Interviewer: The target is the heme utilization cytosolic carrier protein HutX, from Oceanospirillaceae.

Target sequence: MTTPALPSDQVEPLLKALSQWHYCTVIVLHGGCVFEFKGPFPAGSFSHGYYNLNSHGKGFEGHLNLATIKQVSFQDKPHRGKESYAFVFEDEQGAAIFKVFVGRDTDGKLLDNQVEQFKAIQQHLRVNNSDGTES

Starting binder sequence: QKKKSKEEKEEEKFMKFVEKIQMELAKKGIKDVKSIRKFLKKFMKKNGIAPKSYHDFFFMVLIKKTNPEFMAKVAKKLSQ

Co-folded model of the target and the binder:
Amino acid sequence: MTTPALPSDQVEPLLKALSQWHYCTVIVLHGGCVFEFKGPFPAGSFSHGYYNLNSHGKGFEGHLNLATIKQVSFQDKPHRGKESYAFVFEDEQGAAIFKVFVGRDTDGKLLDNQVEQFKAIQQHLRVNNSDGTES
Amino acid sequence: QKKKSKEEKEEEKFMKFVEKIQMELAKKGIKDVKSIRKFLKKFMKKNGIAPKSYHDFFFMVLIKKTNPEFMAKVAKKLSQ
């Protein structure tokens, strides 16, 4: 099968680390509608079961209910015919709640540092799954 | 005079450790995920950092190691 998903206890650490992405695309799918937020991934803080995204009034904000985010899968499929990478934050049924795509520069080229980071985090699961047998 | 909350002080301490980890990784030429994980586990044990924080440090280290502005600062400090 494919790379296993990040378990729920790694969701908050990932969200905290994503605050370092100066440009990305966040996709929310609801009721056949697609919402796109482009820019830096916001800083956030945890309180009372929520990870609270705060851009200080300068764009994407929200309150992420960590109890509903059961895993993060890795999407590595072309999007509109272009190479694409996304973290897919999923509910308990495996349905996407939202996605965070690796960002692109002004020429539409993927940000190489974010691609490397996405793949390194993905590789972490393969190594972590064998961590107890690894020498 | 600015008064920092407990959470703000803990975040600053966390990021100071991340910076130190990145400097050590650069100094030792450690770049691959497996070697970074091994170094991080040893670093956390040596510095008395609780194992429950492992993923917080690991993901932040992975993301910041390819940040060009951050790595330029690290290279400059290592040349001193």

Designer: All structures and binding effects here are computed estimates, untested by experiment.

Interviewer: In the first trial, does M60K reduce the binder's predicted affinity?

Designer: Yes, sharply. Met60, in the binder's third helix, lies against the target's Lys16, Ala17 and Gln20. With lysine, the model finds no reliable binding arrangement, perhaps because a positive charge sits badly beside the target's Lys16.

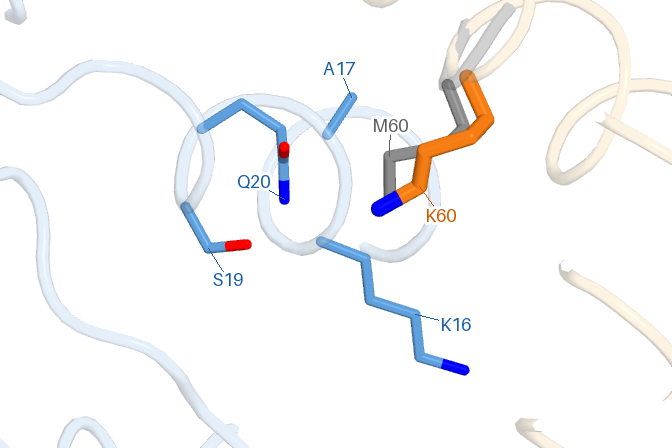
M60K near target Lys16, Ala17 and Gln20, with the old side chain gray, the new one orange and target residues blue. The close-ups each come from a single predicted structure, whose polar contacts are dashed; the text follows the consensus of the predictions, so the two can differ.

Interviewer: Good or bad for predicted binding: L62W?

Designer: Bad. Leucine touches the target's Ala120 and Ile121, while tryptophan keeps only Ala120. The binder's Tyr54 gains a hydrogen bond to target His124, but its Phe59 loses that histidine and its Arg37 loses a salt bridge to target Glu134. The bulky ring may shift the fit.

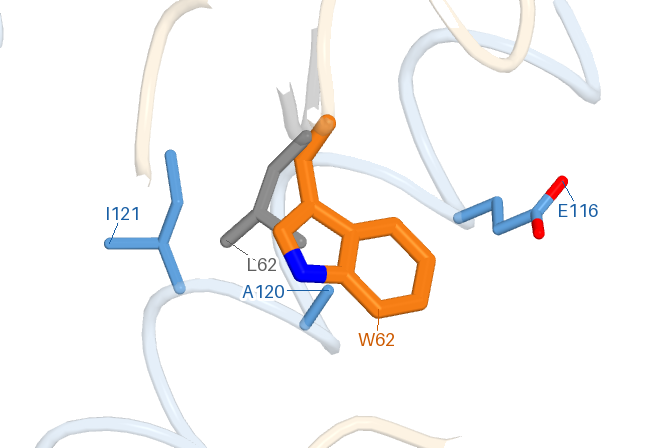
L62W with target Glu116, Ala120 and Ile121.

Interviewer: With F58L, would the binder be expected to hold on more firmly?

Designer: Yes, much more firmly, and this becomes the baseline. Both side chains rest against the target's His124. Arg37, on the binder's second helix, now reaches that histidine too, giving up target Glu134. The smaller leucine plausibly lets the helices settle better around it.

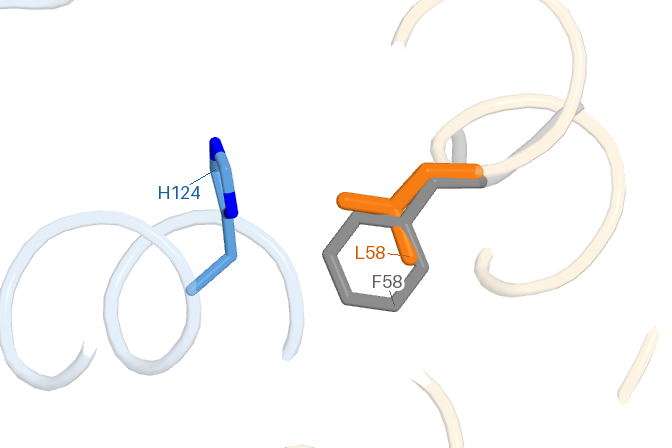
F58L with target His124.

Interviewer: Do L62M and K65V together lower the modeled affinity?

Designer: Yes, greatly. The binder's Leu62 meets target Ala120 and Ile121, and its Lys65 grazes Glu116 and Ala120. The variant has no dependable docking. Methionine is more flexible than leucine and valine suits helices poorly, but their effects can't be separated.

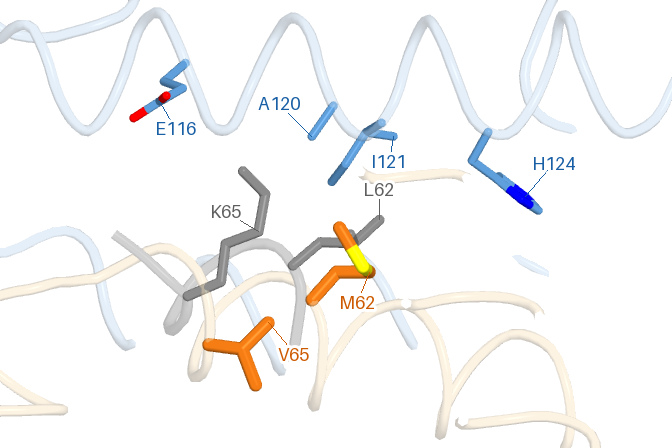
L62M and K65V laid onto the earlier pose, with target Glu116, Ala120, Ile121 and His124.

Interviewer: Is L58N predicted to help or hurt?

Designer: It hurts badly. Leucine leans on the target's His124, whereas asparagine leaves the binder's placement uncertain. A short polar amide is probably a poor substitute for that hydrophobic surface.

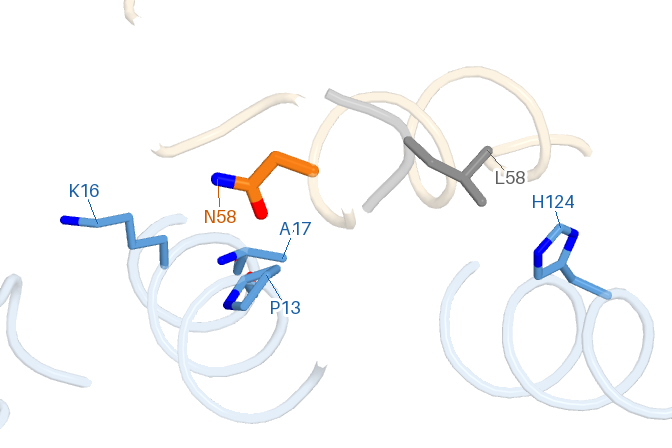
L58N with target Pro13, Lys16, Ala17 and His124.

Interviewer: Would K65Y give a firmer predicted grip?

Designer: No, a far weaker one, with no trustworthy complex. The binder's lysine only brushes target Glu116 and Ala120, so direct contact explains little. Its charge may still be useful near the glutamate.

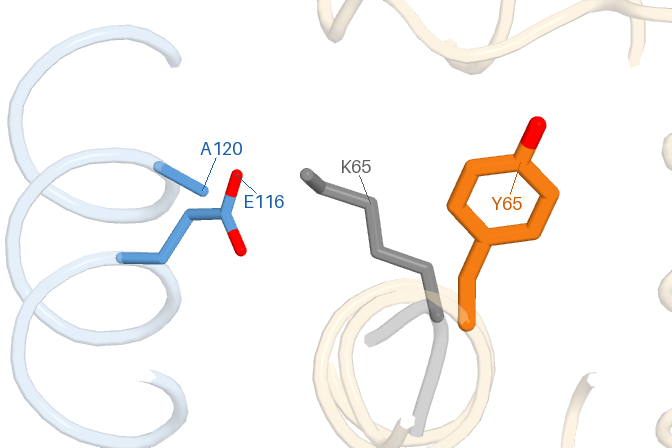
K65Y laid onto the earlier pose, with target Glu116 and Ala120.

Interviewer: Does H55D reduce the computed affinity?

Designer: Yes, severely. The binder's His55 hydrogen-bonds to target Gln10 and lies against it and Pro13. With aspartate, no convincing pose emerges. A short, charged side chain probably cannot replace a ring that both bonds and packs.

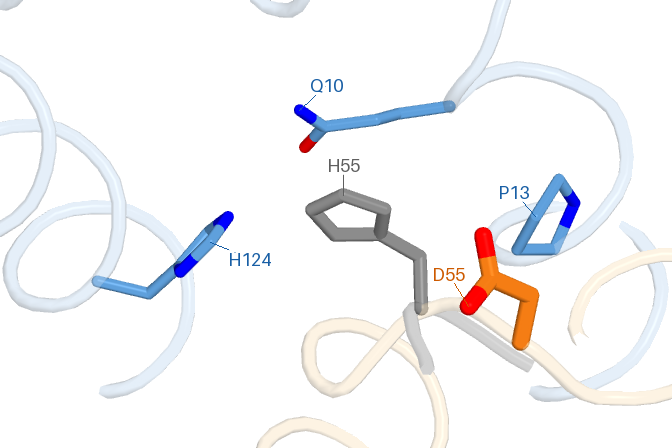
H55D laid onto the earlier pose, with target Gln10, Pro13 and His124.

Interviewer: Good or bad in the predictions: T66Q?

Designer: Very bad, and the docking becomes uncertain. The binder's Thr66 meets target Asn113, Glu116 and Gln117 in the starting design but has no consistent contact in this baseline, so the contacts don't explain the loss.

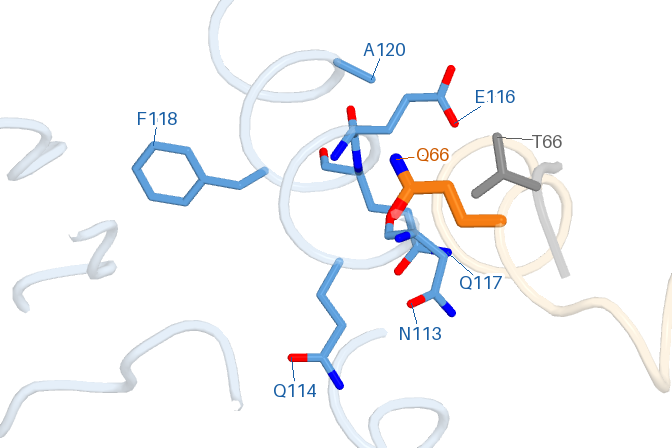
T66Q laid onto the earlier pose, with target Asn113, Glu116 and Gln117.

Interviewer: Would the modeled binder hold more tightly with R37Q?

Designer: No, about as tightly, so the baseline stays. Arginine hydrogen-bonds to the target's His124, touches Val127 and Asn128, and forms a salt bridge with Asp131. Glutamine still touches His124 and hydrogen-bonds to Asn128, suggesting the salt bridge is dispensable.

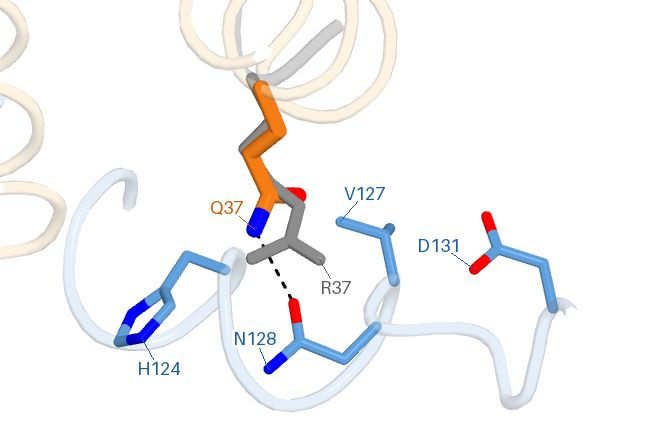
R37Q with target His124, Val127, Asn128 and Asp131.

Interviewer: Do L58K and F59Y together weaken predicted binding?

Designer: Yes, by a lot. Lysine keeps leucine's contact with target His124, and both new side chains hydrogen-bond to target Gln10. But tyrosine loses phenylalanine's contacts with target Leu14 and His124, and the binder's Lys34 and Arg37 also give up interactions. The new bonds apparently don't repay the lost packing, though neither replacement can be blamed alone.

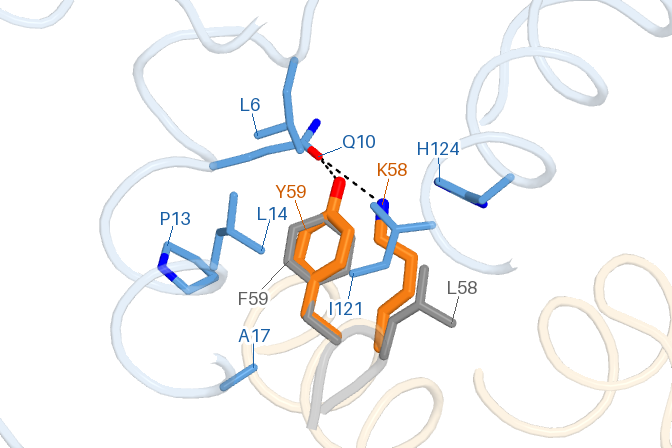
L58K and F59Y with target Leu6, Gln10, Pro13, Leu14, Ile121 and His124.

Interviewer: Is D56F good or bad for modeled binding?

Designer: Good, and it joins the baseline. Aspartate touches only the target's Pro13, while phenylalanine spreads across Glu12, Pro13 and Lys16. The ring probably covers proline and the carbon stretches of those charged side chains, outweighing a lost contact between binder Arg37 and target Asn128.

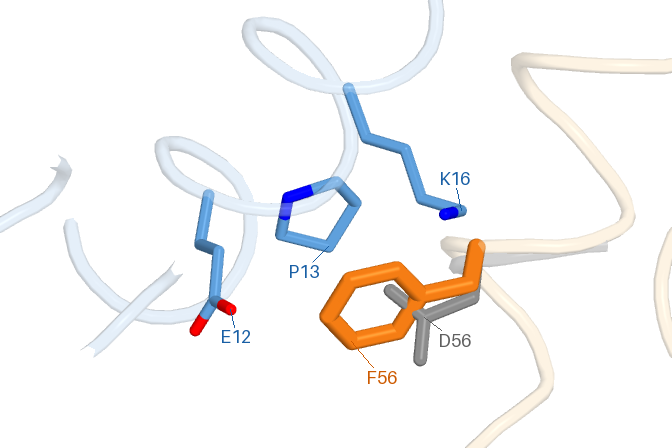
D56F with target Glu12, Pro13 and Lys16.

Interviewer: Would R37E be expected to strengthen the hold?

Designer: No, it is predicted to weaken it greatly. Glutamate keeps the hydrogen bond to target His124 but loses Val127. The binder's His55 gains a bond to that histidine, while its Phe14, Lys34 and Phe56 lose target Lys16, Val127 and Glu12, respectively. Such scattered losses suggest a shift in this particular complex.

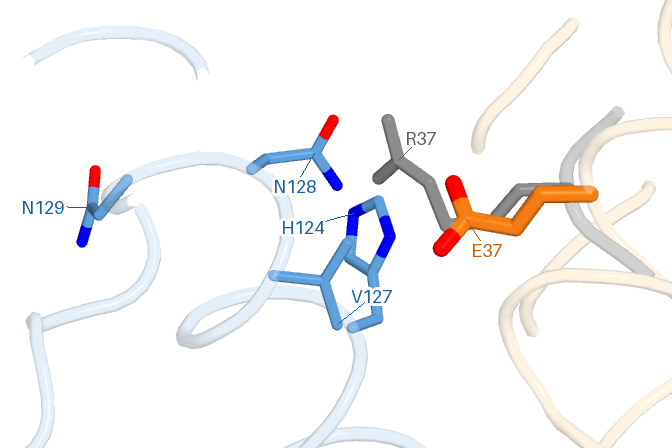
R37E with target His124, Val127 and Asn128.

Interviewer: Does pairing A26L with I63F reduce the predicted affinity?

Designer: No, it raises it, and both are carried forward. Position 26, in the binder's first helix, has no lasting target contact either way. Phe63 keeps isoleucine's contacts with target Ala17, Gln20, Trp21, Gln117 and Ile121 and adds Leu18, although binder Met60, Leu62 and Lys64 lose some packing. Better filling of that largely hydrophobic site is plausible, but Leu26 could contribute through the fold.

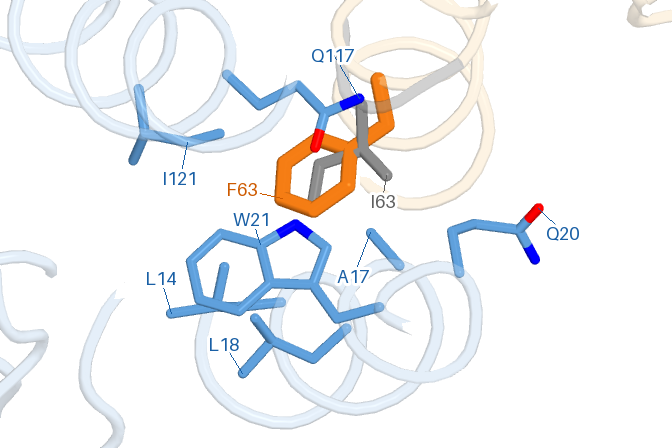
I63F with target Ala17, Leu18, Gln20, Trp21, Gln117 and Ile121.

Interviewer: Good or bad for computed binding: F59Q with F63H?

Designer: Very bad. The binder's Phe59 covers target Leu6, Pro13, Leu14 and Ile121, among others, and its Phe63 fills the neighboring site. With both more polar, the model cannot place the binder reliably. Lost hydrophobic burial is the likely cause, though each replacement's share is unknown.

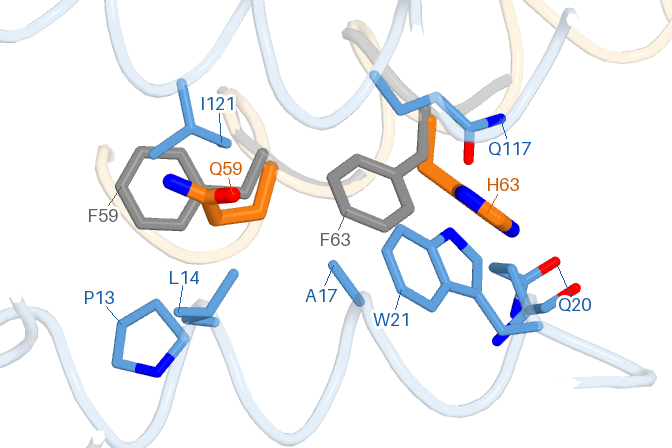
F59Q and F63H laid onto the earlier pose, with target Pro13, Leu14, Ala17, Trp21 and Ile121.

Interviewer: With F63A, would the predicted hold be firmer?

Designer: No, far looser. Alanine only skims the target's Ala17 and Gln117, abandoning Leu18, Gln20, Trp21 and Ile121, and binder Phe14 loses target Lys16. A methyl group presumably leaves the site mostly empty.

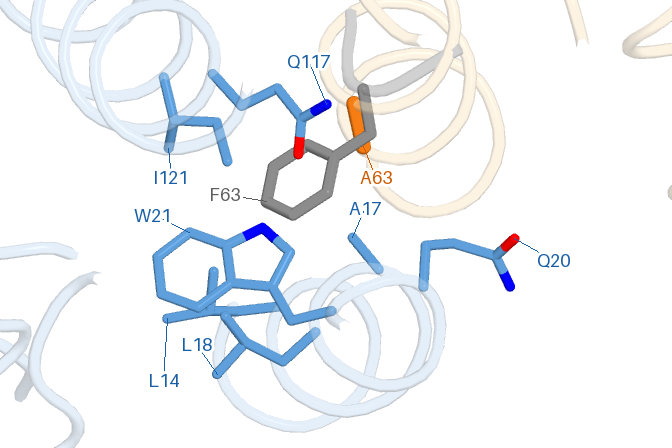
F63A with target Ala17, Leu18, Trp21, Gln117 and Ile121.

Interviewer: Do E11L and F63V together reduce the expected affinity?

Designer: Yes, heavily, and no credible pose remains. Leucine cannot make the salt bridge from binder Glu11 to target Lys16, and valine has much less reach than phenylalanine toward target Leu18 and Trp21. Either could be responsible.

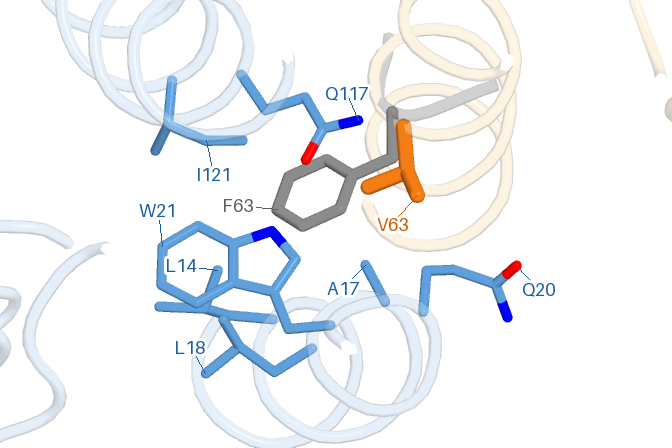
F63V laid onto the earlier pose, with target Ala17, Leu18, Trp21 and Ile121.

Interviewer: Is L58Y favorable or unfavorable in the model?

Designer: Strongly unfavorable. Tyrosine still meets the target's His124, but binder Arg37 loses its hydrogen bond there and its contact with target Asn128. Like the original phenylalanine, a ring here may crowd the arginine.

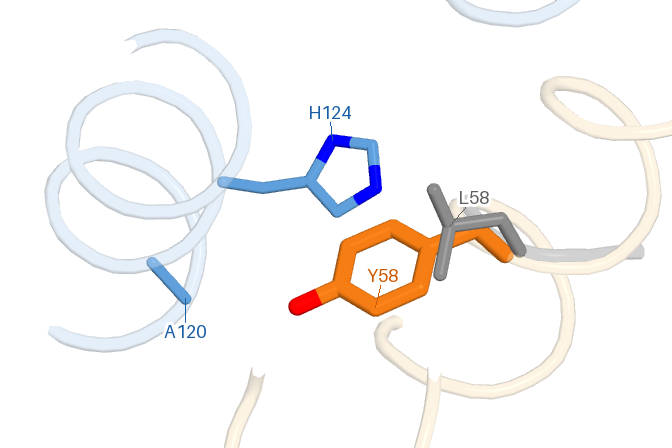
L58Y with target Ala120 and His124.

Interviewer: Would E11P make the modeled binder cling more firmly?

Designer: No, much less firmly, with no settled docking. Proline removes the salt bridge to target Lys16 and may also distort the binder's first helix, so charge need not be the whole explanation.

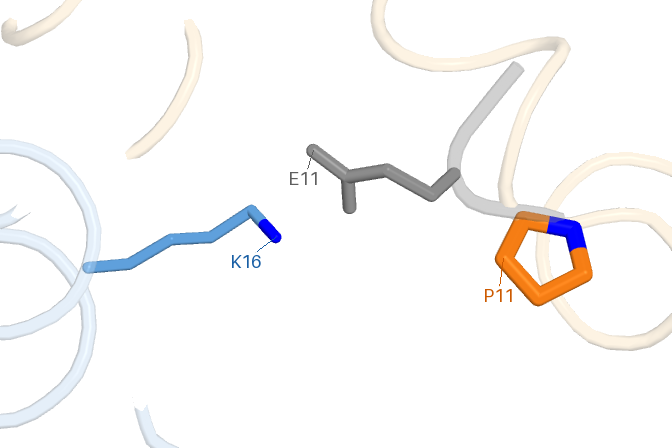
E11P laid onto the earlier pose, with target Lys16.

Interviewer: On the present baseline, does R37E reduce the predicted affinity?

Designer: No, it leaves it about the same, and arginine stays. Glutamate retains the hydrogen bonds to target His124 and Asn128, though it loses packing against Val127 and Asn128. This replacement fares far worse before A26L and I63F, so its effect seems to depend on the surrounding design.

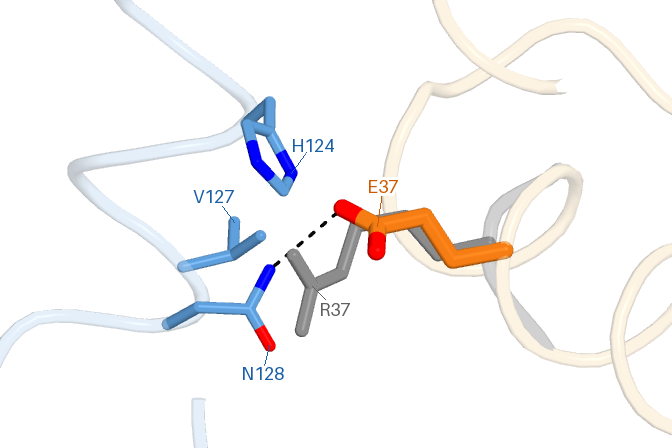
R37E with target His124, Val127 and Asn128.

Interviewer: Which design comes out best overall?

Designer: The one carrying A26L, D56F, F58L and I63F, predicted to bind far better than the starting design.

Final binder sequence: QKKKSKEEKEEEKFMKFVEKIQMELLKKGIKDVKSIRKFLKKFMKKNGIAPKSYHFFLFMVLFKKTNPEFMAKVAKKLSQ

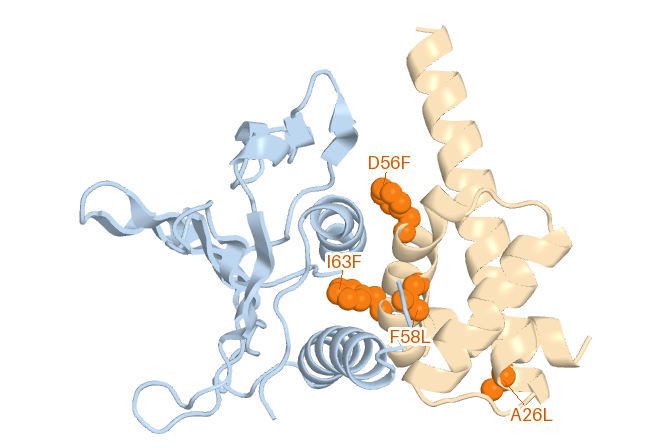
The final complex, with the target pale blue, the binder pale orange and side chains that differ from the start as orange spheres.

Interviewer: What does this target want from a binder?

Designer: The predictions favor a largely hydrophobic face on the binder's third helix. Phe59 covers the target around Leu14 and Ile121, Phe63 reaches Leu18 and Trp21, and Phe56 lies over Pro13. Leucine is preferred at binder position 58, beside target His124, and at 62, beside Ala120, while Met60 suits the surface by Lys16 and Gln20.

Around that core, they favor keeping binder His55 for target Gln10, Glu11 for target Lys16, and Lys65 and Thr66 at the edge. Binder position 37 can accept other hydrogen-bonding side chains, depending on context. They disfavor shrinking position 63, making the hydrophobic face polar or charged, placing bulky rings at 58 or 62, and putting proline at 11.